Designing a minibinder against Drosophila CG18661

The target was the UPF0585 protein CG18661 from Drosophila melanogaster, and the sequence used may be one domain of it. The site took in a helix near its N-terminus, the loop that follows and the neighbouring surface. The binder was an 85-residue helical minibinder.

Target sequence: MSLTKRLLHIHPRCSFSKRSHPSADRNSQPISEALLSQVDKTTENLQLLEIASGSGQHAGFLAPLLPNITFQPTEYERNQFGSIAAYAGDCPTRNIRPPFHVDITRDPGDWEAPPAPASYDYMFNSNMMHISPWSCSIGLFRAAGQLLKKGGRMFTYGPYAQDGILVPQSNVDFDRSLRQRDASWGVRDIKDLKVLAAENGLQLEKLVKMPSNNKFLTWLKL

Starting binder sequence: PSPEERRALERALEILAQQRQEAEAAEARFKEEMLALARRLDRLPPNEGLDQAVEDYYRDTLDQFDAQIMALYYMTWDVEQALEQ

The predicted pose of the binder on its target:
């Protein structure tokens, strides 16, 4: 490989180059409709923690629509931080904080930038639980229990089974393919997530059916 | 903040915006110069030791620009938050 080609493959971690994923593009509008119907749009200085923000694409789409809410993106993969910062920098309402690293399997007190307990009005997680070990789902609900204010809400988006039933066949096929790539992955069942929720002082409040056979779940902190 | 503190913070935002623009422009120029150098070196007999040194320098220097630009972004955010308090 030529030296020129070797250099062209090198990218700075914070180049402010936005990354875009086709699934996030298709999902942003329905997610915004579901979330906007369920959040307080008028009280100033509300706080939303996003777990596994990926490229920052959802925060970039949502934050301008909710100028009263400060978005805190987080990601395990630091190579996403440049993209997240690019979305934050283009945000006209300037309500997206710089990202910080989160390993969701770790207690929030051990995170790189540990948040104060009960400091968030909202949490959001998209498309993490089925492409990660179960320990990430355990960690997500543990973090929600510690970090959400009483009466706060966590929103989770993705494919989910209900009471042992996964529909349609395309979700069944997807689940199988995930488990073949990593035995610890797989589409999670809402009944199992309800157990995690109850253990952490949360309760499933609402389920919205979404395009592409996904669901938008609302977890209320008691 | 006090009117005096507010004016100082607003001046800081102007300085940070200019510094960010300058850092981004310097990074872009560096990339152009290094690609031009690489194209010239590709016309010469291969020298892996030199090629690796050039690649390492390019990567390290881009990481330094990256760190500088992220720091300016974080400081900008902090100043903007201080103005809103």
């Amino acid at each position: 490989m030529s030296l020129t080609k070797r250099l062209l493959h090198i990218h700075p971690r914070c180049s402010f180059s936005k990354r875009s994923h086709p699934s996030a593009d298709r999902n942003s509008q329905p997610i915004s409709e579901a979330l906007l119907s369920q959040v307080d749009k008028t009280t100033e200085n509300l706080q939303l923690l996003e777990i596994a923000s990926g490229s920052g694409q959802h925060a970039g789409f949502l934050a301008p629509l909710l100028p009263n809410i400060t978005f805190q993106p987080t990601e395990y993969e630091r190579n996403q931080f440049g993209s997240i910062a690019a979305y934050a920098g283009d945000c006209p309402t300037r309500n997206i904080r710089p990202p910080f690293h989160v390993d969701i399997t770790r207690d929030p007190g051990d995170w790189e930038a540990p948040p104060a307990p009960a400091s968030y009005d909202y949490m959001f997680n998209s498309n993490m639980m089925h492409i990660s070990p179960w320990s990430c789902s355990i960690g997500l609900f543990r973090a929600a229990g510690q970090l959400l204010k009483k009466g706060g809400r966590m929103f989770t988006y993705g494919p989910y089974a209900q009471d042992g039933i996964l529909v349609p066949q395309s979700n069944v096929d997807f689940d199988r393919s995930l488990r073949q790539r990593d035995a610890s992955w797989g589409v999670r069942d809402i009944k199992d997530l309800k157990v995690l929720a109850a253990e952490n002082g949360l309760q499933l409040e609402k389920l919205v059916k979404m395009p592409s056979n996904n669901k938008f779940l609302t977890w209320l902190k008691l | 903040p006090s009117p005096e503190e507010r004016r100082a913070l607003e001046r800081a935002l102007e300085i940070l915006a200019q510094q960010r623009q300058e850092a981004e422009a310097a990074e872009a120029r560096f990339k152009e110069e290094m690609l031009a150098l690489a194209r010239r070196l590709d016309r010469l007999p291969p020298n892996e030791g030199l090629d690796q040194a050039v690649e390492d320098y390019y990567r390290d220097t881009l990481d330094q620009f990256d760190a500088q630009i992220m720091a300016l972004y974080y400081m900008t955010w902090d100043v903007e938050q201080a103005l809103e308090q």

All structures were predicted by computer, and each outcome was calculated from the modelled interface rather than measured. Each trial added substitutions to the current lead, and they were kept only if the design improved. The first lead was the starting design, which could not be placed reliably on the target.

Trial 1 made R59V and D66Y in the binder's second helix, and the predicted effect was neutral. Replacing these charges with an aliphatic and an aromatic side chain still gave no dependable binding mode.

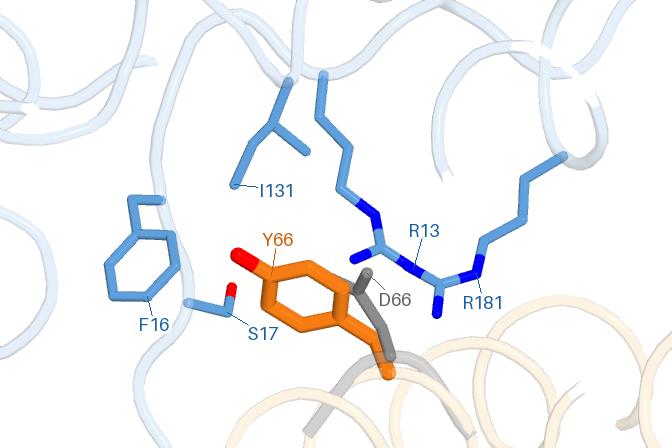
D66Y near target R13, F16 and S17, with the old binder laid onto the new pose, the old side chain in gray, the new one in orange and target residues in blue. The close-ups each come from a single predicted structure, whose polar contacts are dashed; the text counts only contacts that most of the models share.

Trial 2 tried L62Y and E80D in the same helix and left the prediction essentially unchanged. The binder's placement remained uncertain, so there were no contacts to interpret.

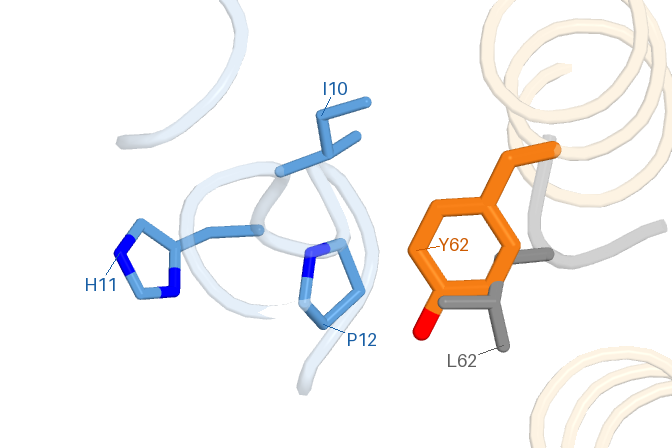
L62Y with target I10, H11 and P12.

Trial 3 paired Q52E with E80W, toward opposite ends of the second helix, for a large predicted gain. The binder now had a defined pose, in which its W80 lay against target G89 and R94 while its E52 only grazed target R6. A flat indole suits the exposed backbone of a glycine and the long side chain of an arginine, although neither substitution was tested alone. This design became the current lead.

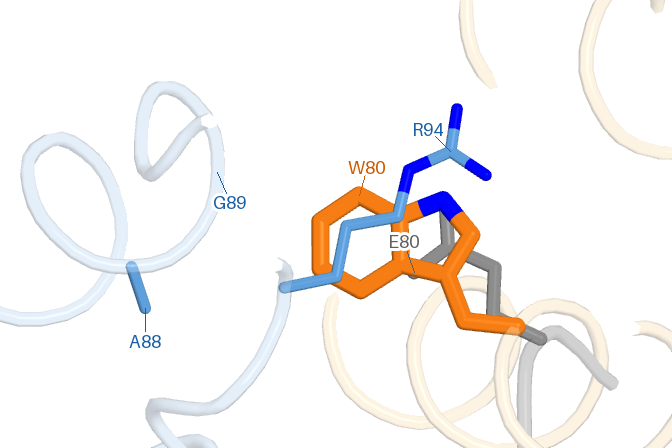
E80W with target A88, G89 and R94.

Trial 4 introduced L13E in the first helix and Y74W in the second, and the predicted effect was positive. The leucine had hardly reached target R94, whereas the glutamate formed a salt bridge with it, a plausible source of the gain. Binder W74 still rested on target P98 but lacked the tyrosine's hydrogen bond to the P99 backbone. Both substitutions were kept.

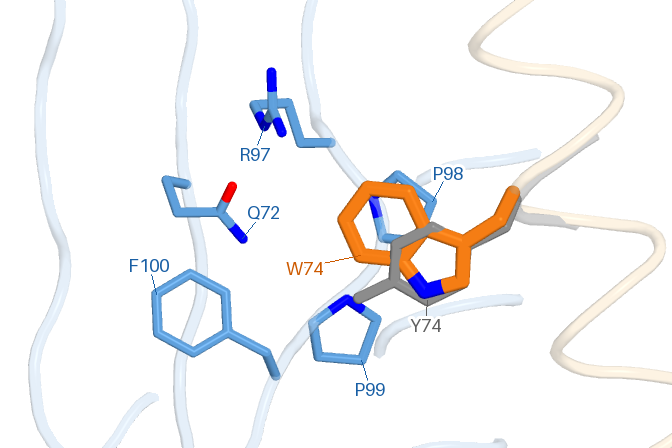
Y74W with target R97, P98 and P99.

Trial 5 combined D63Y and Y73I in the second helix and produced a large predicted loss. Binder D63 had formed a salt bridge with target R13, and Y73 had covered target F16, A85 and G89. With both replaced, no reliable pose remained, and the blame could not be divided between them.

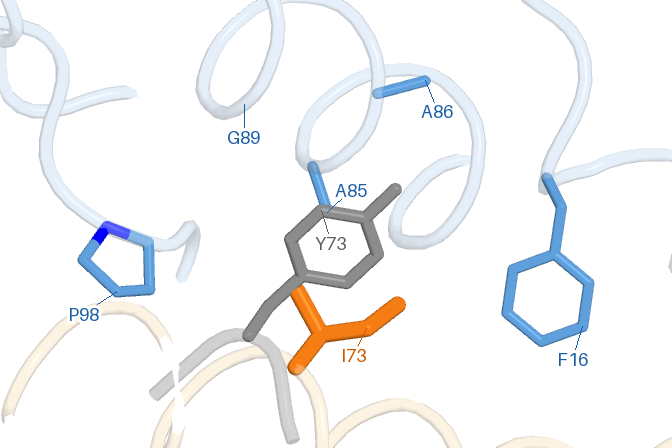
Y73I with target F16, A85 and G89.

Trial 6 made G49A, D63Y, D66N and W74Y along the second helix, and the design was predicted to bind more tightly. Binder Y63 traded the salt bridge for packing against target P12 and R13. Where D66 had simply touched target C14, N66 hydrogen-bonded to the backbone of R13 and C14, a role suited to an amide that can both donate and accept. The restored Y74 regained its bond to target P99, and A49 made no lasting contact. All four were carried forward, their separate contributions unknown.

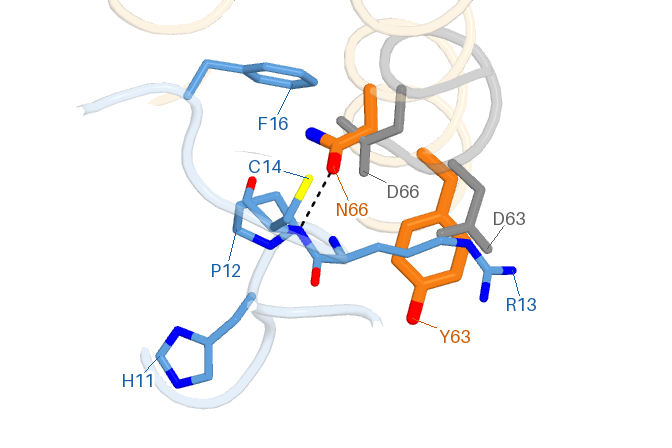
D66N and D63Y with target P12, R13 and C14.

Trial 7 put P3E and R39E in the first helix and D51F and E55T in the second, with no appreciable predicted change. Binder D51 and E55 both gave up salt bridges to target R6. F51 packed against target L3 and R6, perhaps compensating, while the short T55 only brushed that helix. Binder position 39 kept its backbone hydrogen bond to target T4, and position 3 had no steady partner. The current lead stayed.

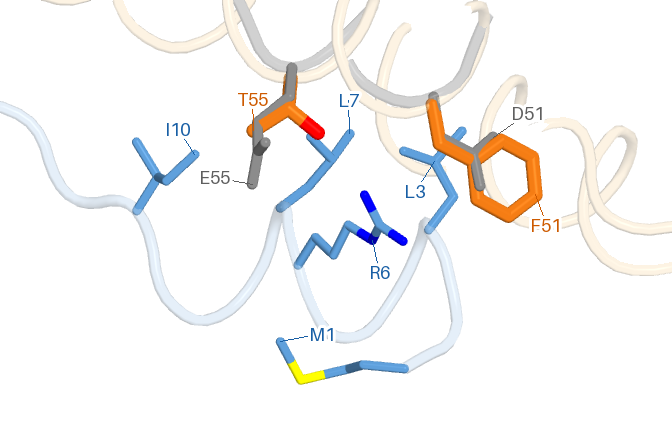
E55T and D51F with target L3, R6, L7 and I10.

Trial 8 tested E55Y and M70L in the second helix, and the predicted effect was strongly negative. Y55 still lay against target R6, L7 and I10, but the salt bridges from binder positions 51 and 55 disappeared. L70 kept target F81 and A85 while exchanging F16 for P99, and binder E24 came close to the like-charged target D90. Since trial 7 had tolerated losing the same bridges, altered packing or repulsion may have mattered more.

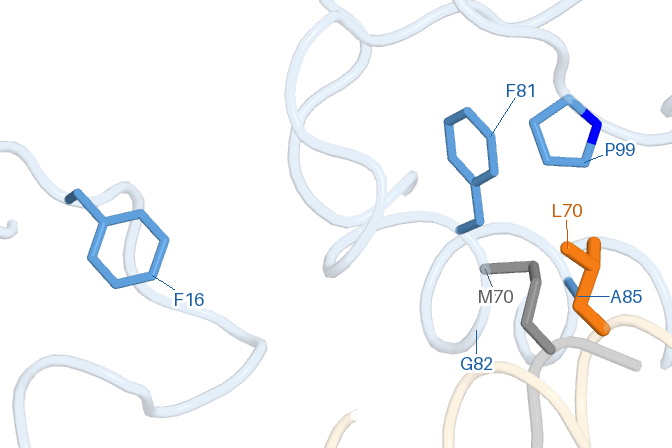
M70L with target F16, F81, A85 and P99.

Trial 9, with E33R in the first helix and A67G in the second, was predicted to bind far more weakly. Neither position had a steady target contact before or after. Some packing was lost elsewhere, including binder Y73 against target A86, but the contacts did not clearly explain the result.

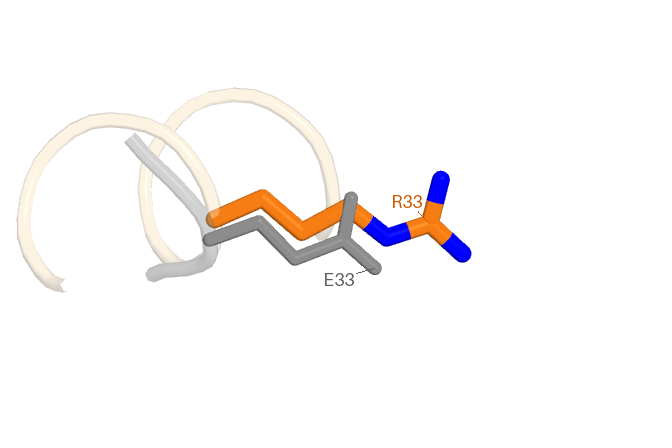
E33R, with no target residue near enough to be drawn.

Trial 10 brought E55I and W80S into the second helix and gave a large predicted loss. I55 touched target L3, R6 and I10 but could not form a salt bridge, although binder E52 picked one up with R6. The small S80 retained target R94 and lost G89, so reduced coverage there may have contributed.

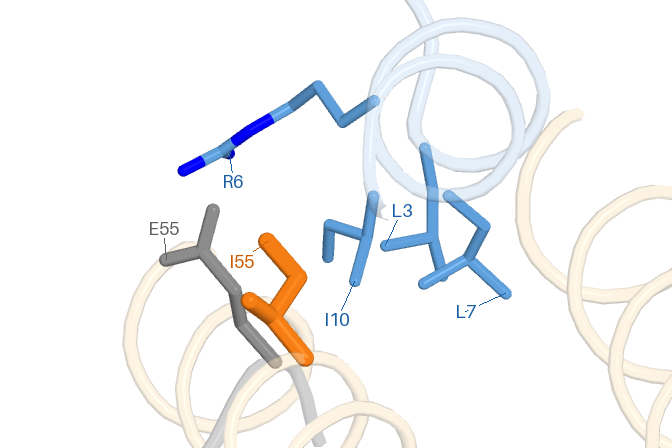
E55I with target L3, R6, L7 and I10.

Trial 11 made L41F in the first helix and Y73L in the second, and predicted binding fell sharply. Binder L41 had packed against target L3, and Y73 against target F16, A85, A86 and G89. The variant could not be placed with confidence, leaving it unclear whether added bulk at one position or the lost ring at the other was responsible.

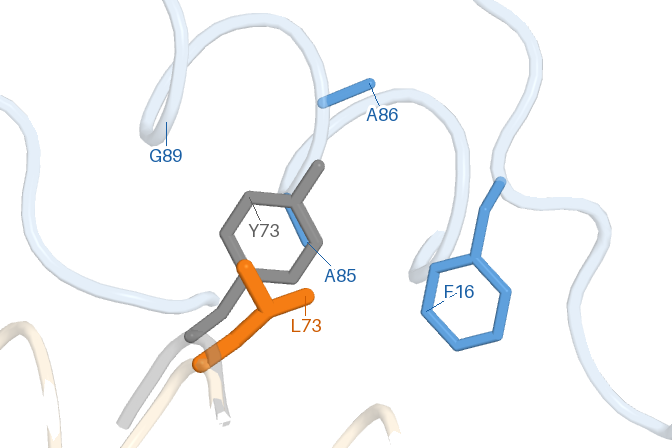
Y73L with target F16, A85, A86 and G89.

Trial 12 paired M70D with Y73M, and the predicted effect was strongly negative. The binder no longer had a trustworthy pose. Its M70 had sat among target F16, F81 and A85, nonpolar surroundings that probably suited aspartate poorly, though the tyrosine was removed at the same time.

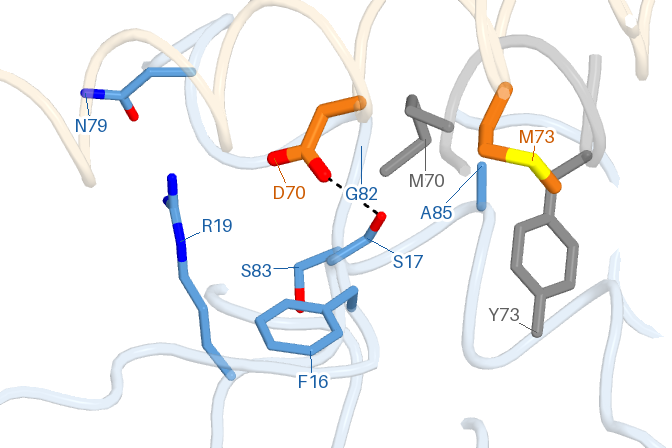
M70D and Y73M with target F16, G82 and A85.

Trial 13 combined Y73M with W80K, and predicted binding was about level with the current lead. The pose shifted, however. Binder M73 now met target S177, L178 and R181, and K80 touched target S170 and formed a salt bridge with D173. New contacts apparently offset lost ones, such as the bridge from binder E13 to target R94. Neither substitution was kept.

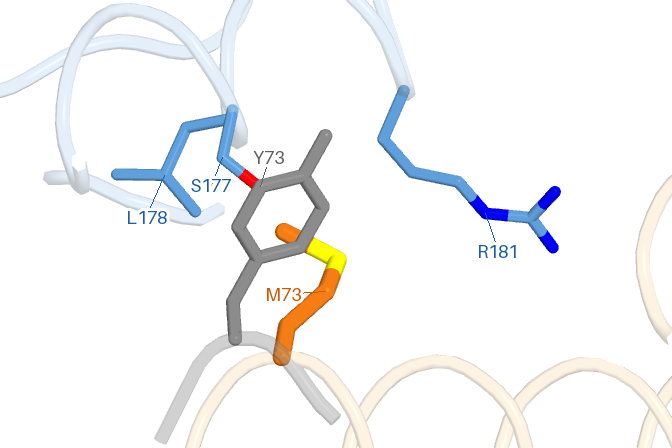
Y73M with target S177, L178 and R181, the old binder laid onto the new pose.

Trial 14 made A67G and Y73I, for a predicted gain. The pose shifted here too, and I73 packed against target F174 and R181, whose ring and aliphatic stem suit a branched nonpolar side chain. Binder E27 gained a salt bridge to target R181, Y63 left target R13 to hydrogen-bond with target E77, and G67 had no steady contact. Each substitution had earlier been part of a large predicted loss, suggesting that their effects depended on the surrounding sequence and pose. This design became the current lead.

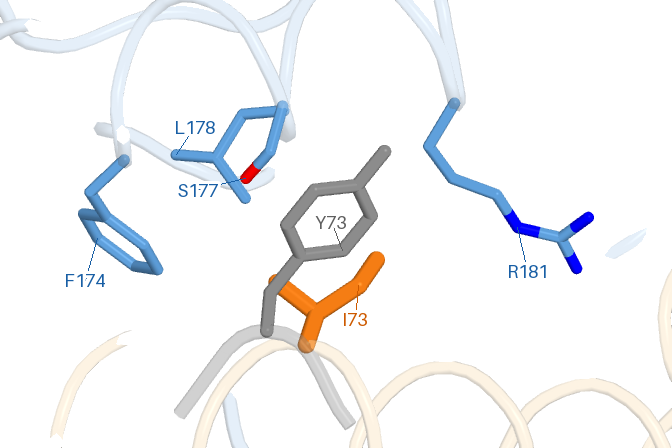
Y73I with target F174, S177, L178 and R181, the old binder laid onto the new pose.

Trial 15 introduced R59G and A71G in the second helix, and the design was predicted to bind much more weakly. Binder R59 had leaned on target I10, while A71 had no regular partner. No reliable pose survived, possibly because two more glycines loosened a helix that already carried G67.

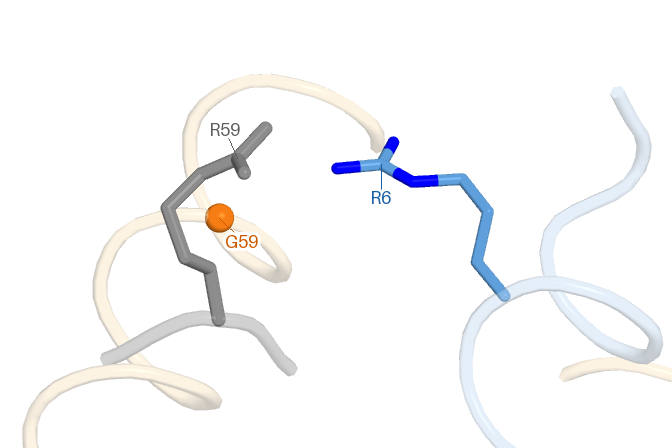
R59G with target R6, the old binder laid onto the new pose.

The best design came from trial 14 and was predicted to bind far more tightly than the start. It carried L13E, G49A, Q52E, D63Y, D66N, A67G, Y73I and E80W, and its interface was modelled with confidence.

Final binder sequence: PSPEERRALERAEEILAQQRQEAEAAEARFKEEMLALARRLDRLPPNEALDEAVEDYYRDTLYQFNGQIMALIYMTWDVWQALEQ

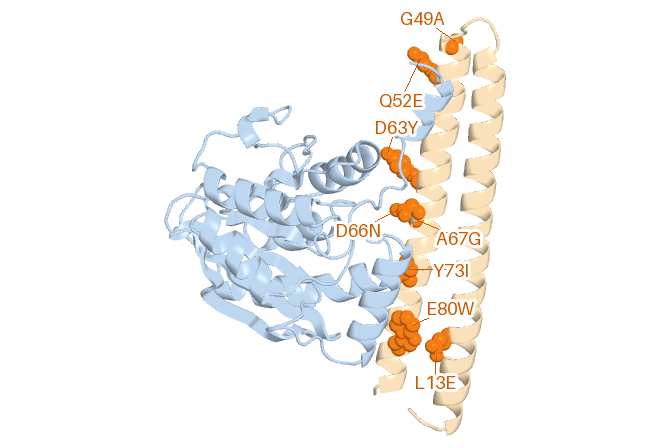
The whole final complex, with the target in pale blue, the binder in pale orange and side chains that differ from the start as orange spheres.

The predictions favored a binder that covered two nonpolar patches and edged them with polar partners. At the target's N-terminal end, binder L35, A38, L41, V54, Y58 and R59 packed around target L3, L7 and I10. Binder D42 hydrogen-bonded to target T4, and the acidic E48 and E55 paired with target R6. At the second patch, target F174 was surrounded by an aliphatic side chain at binder position 73 and aromatics at 74, 77 and 80. Around it, binder E24, E27 and N66 engaged target R181, D78 paired with target R26, and Y63 and E84 hydrogen-bonded to target E77 and S170 respectively. Many of these positions were never varied, so their roles rest on the final model alone.

The predictions disfavored designs that replaced binder M70 with leucine or aspartate, shrank W80 to serine, enlarged L41 to phenylalanine or added glycines at 59 and 71. Each of those changes came with another, and most were judged before the pose shifted, so they are best read as cautions that depend on context.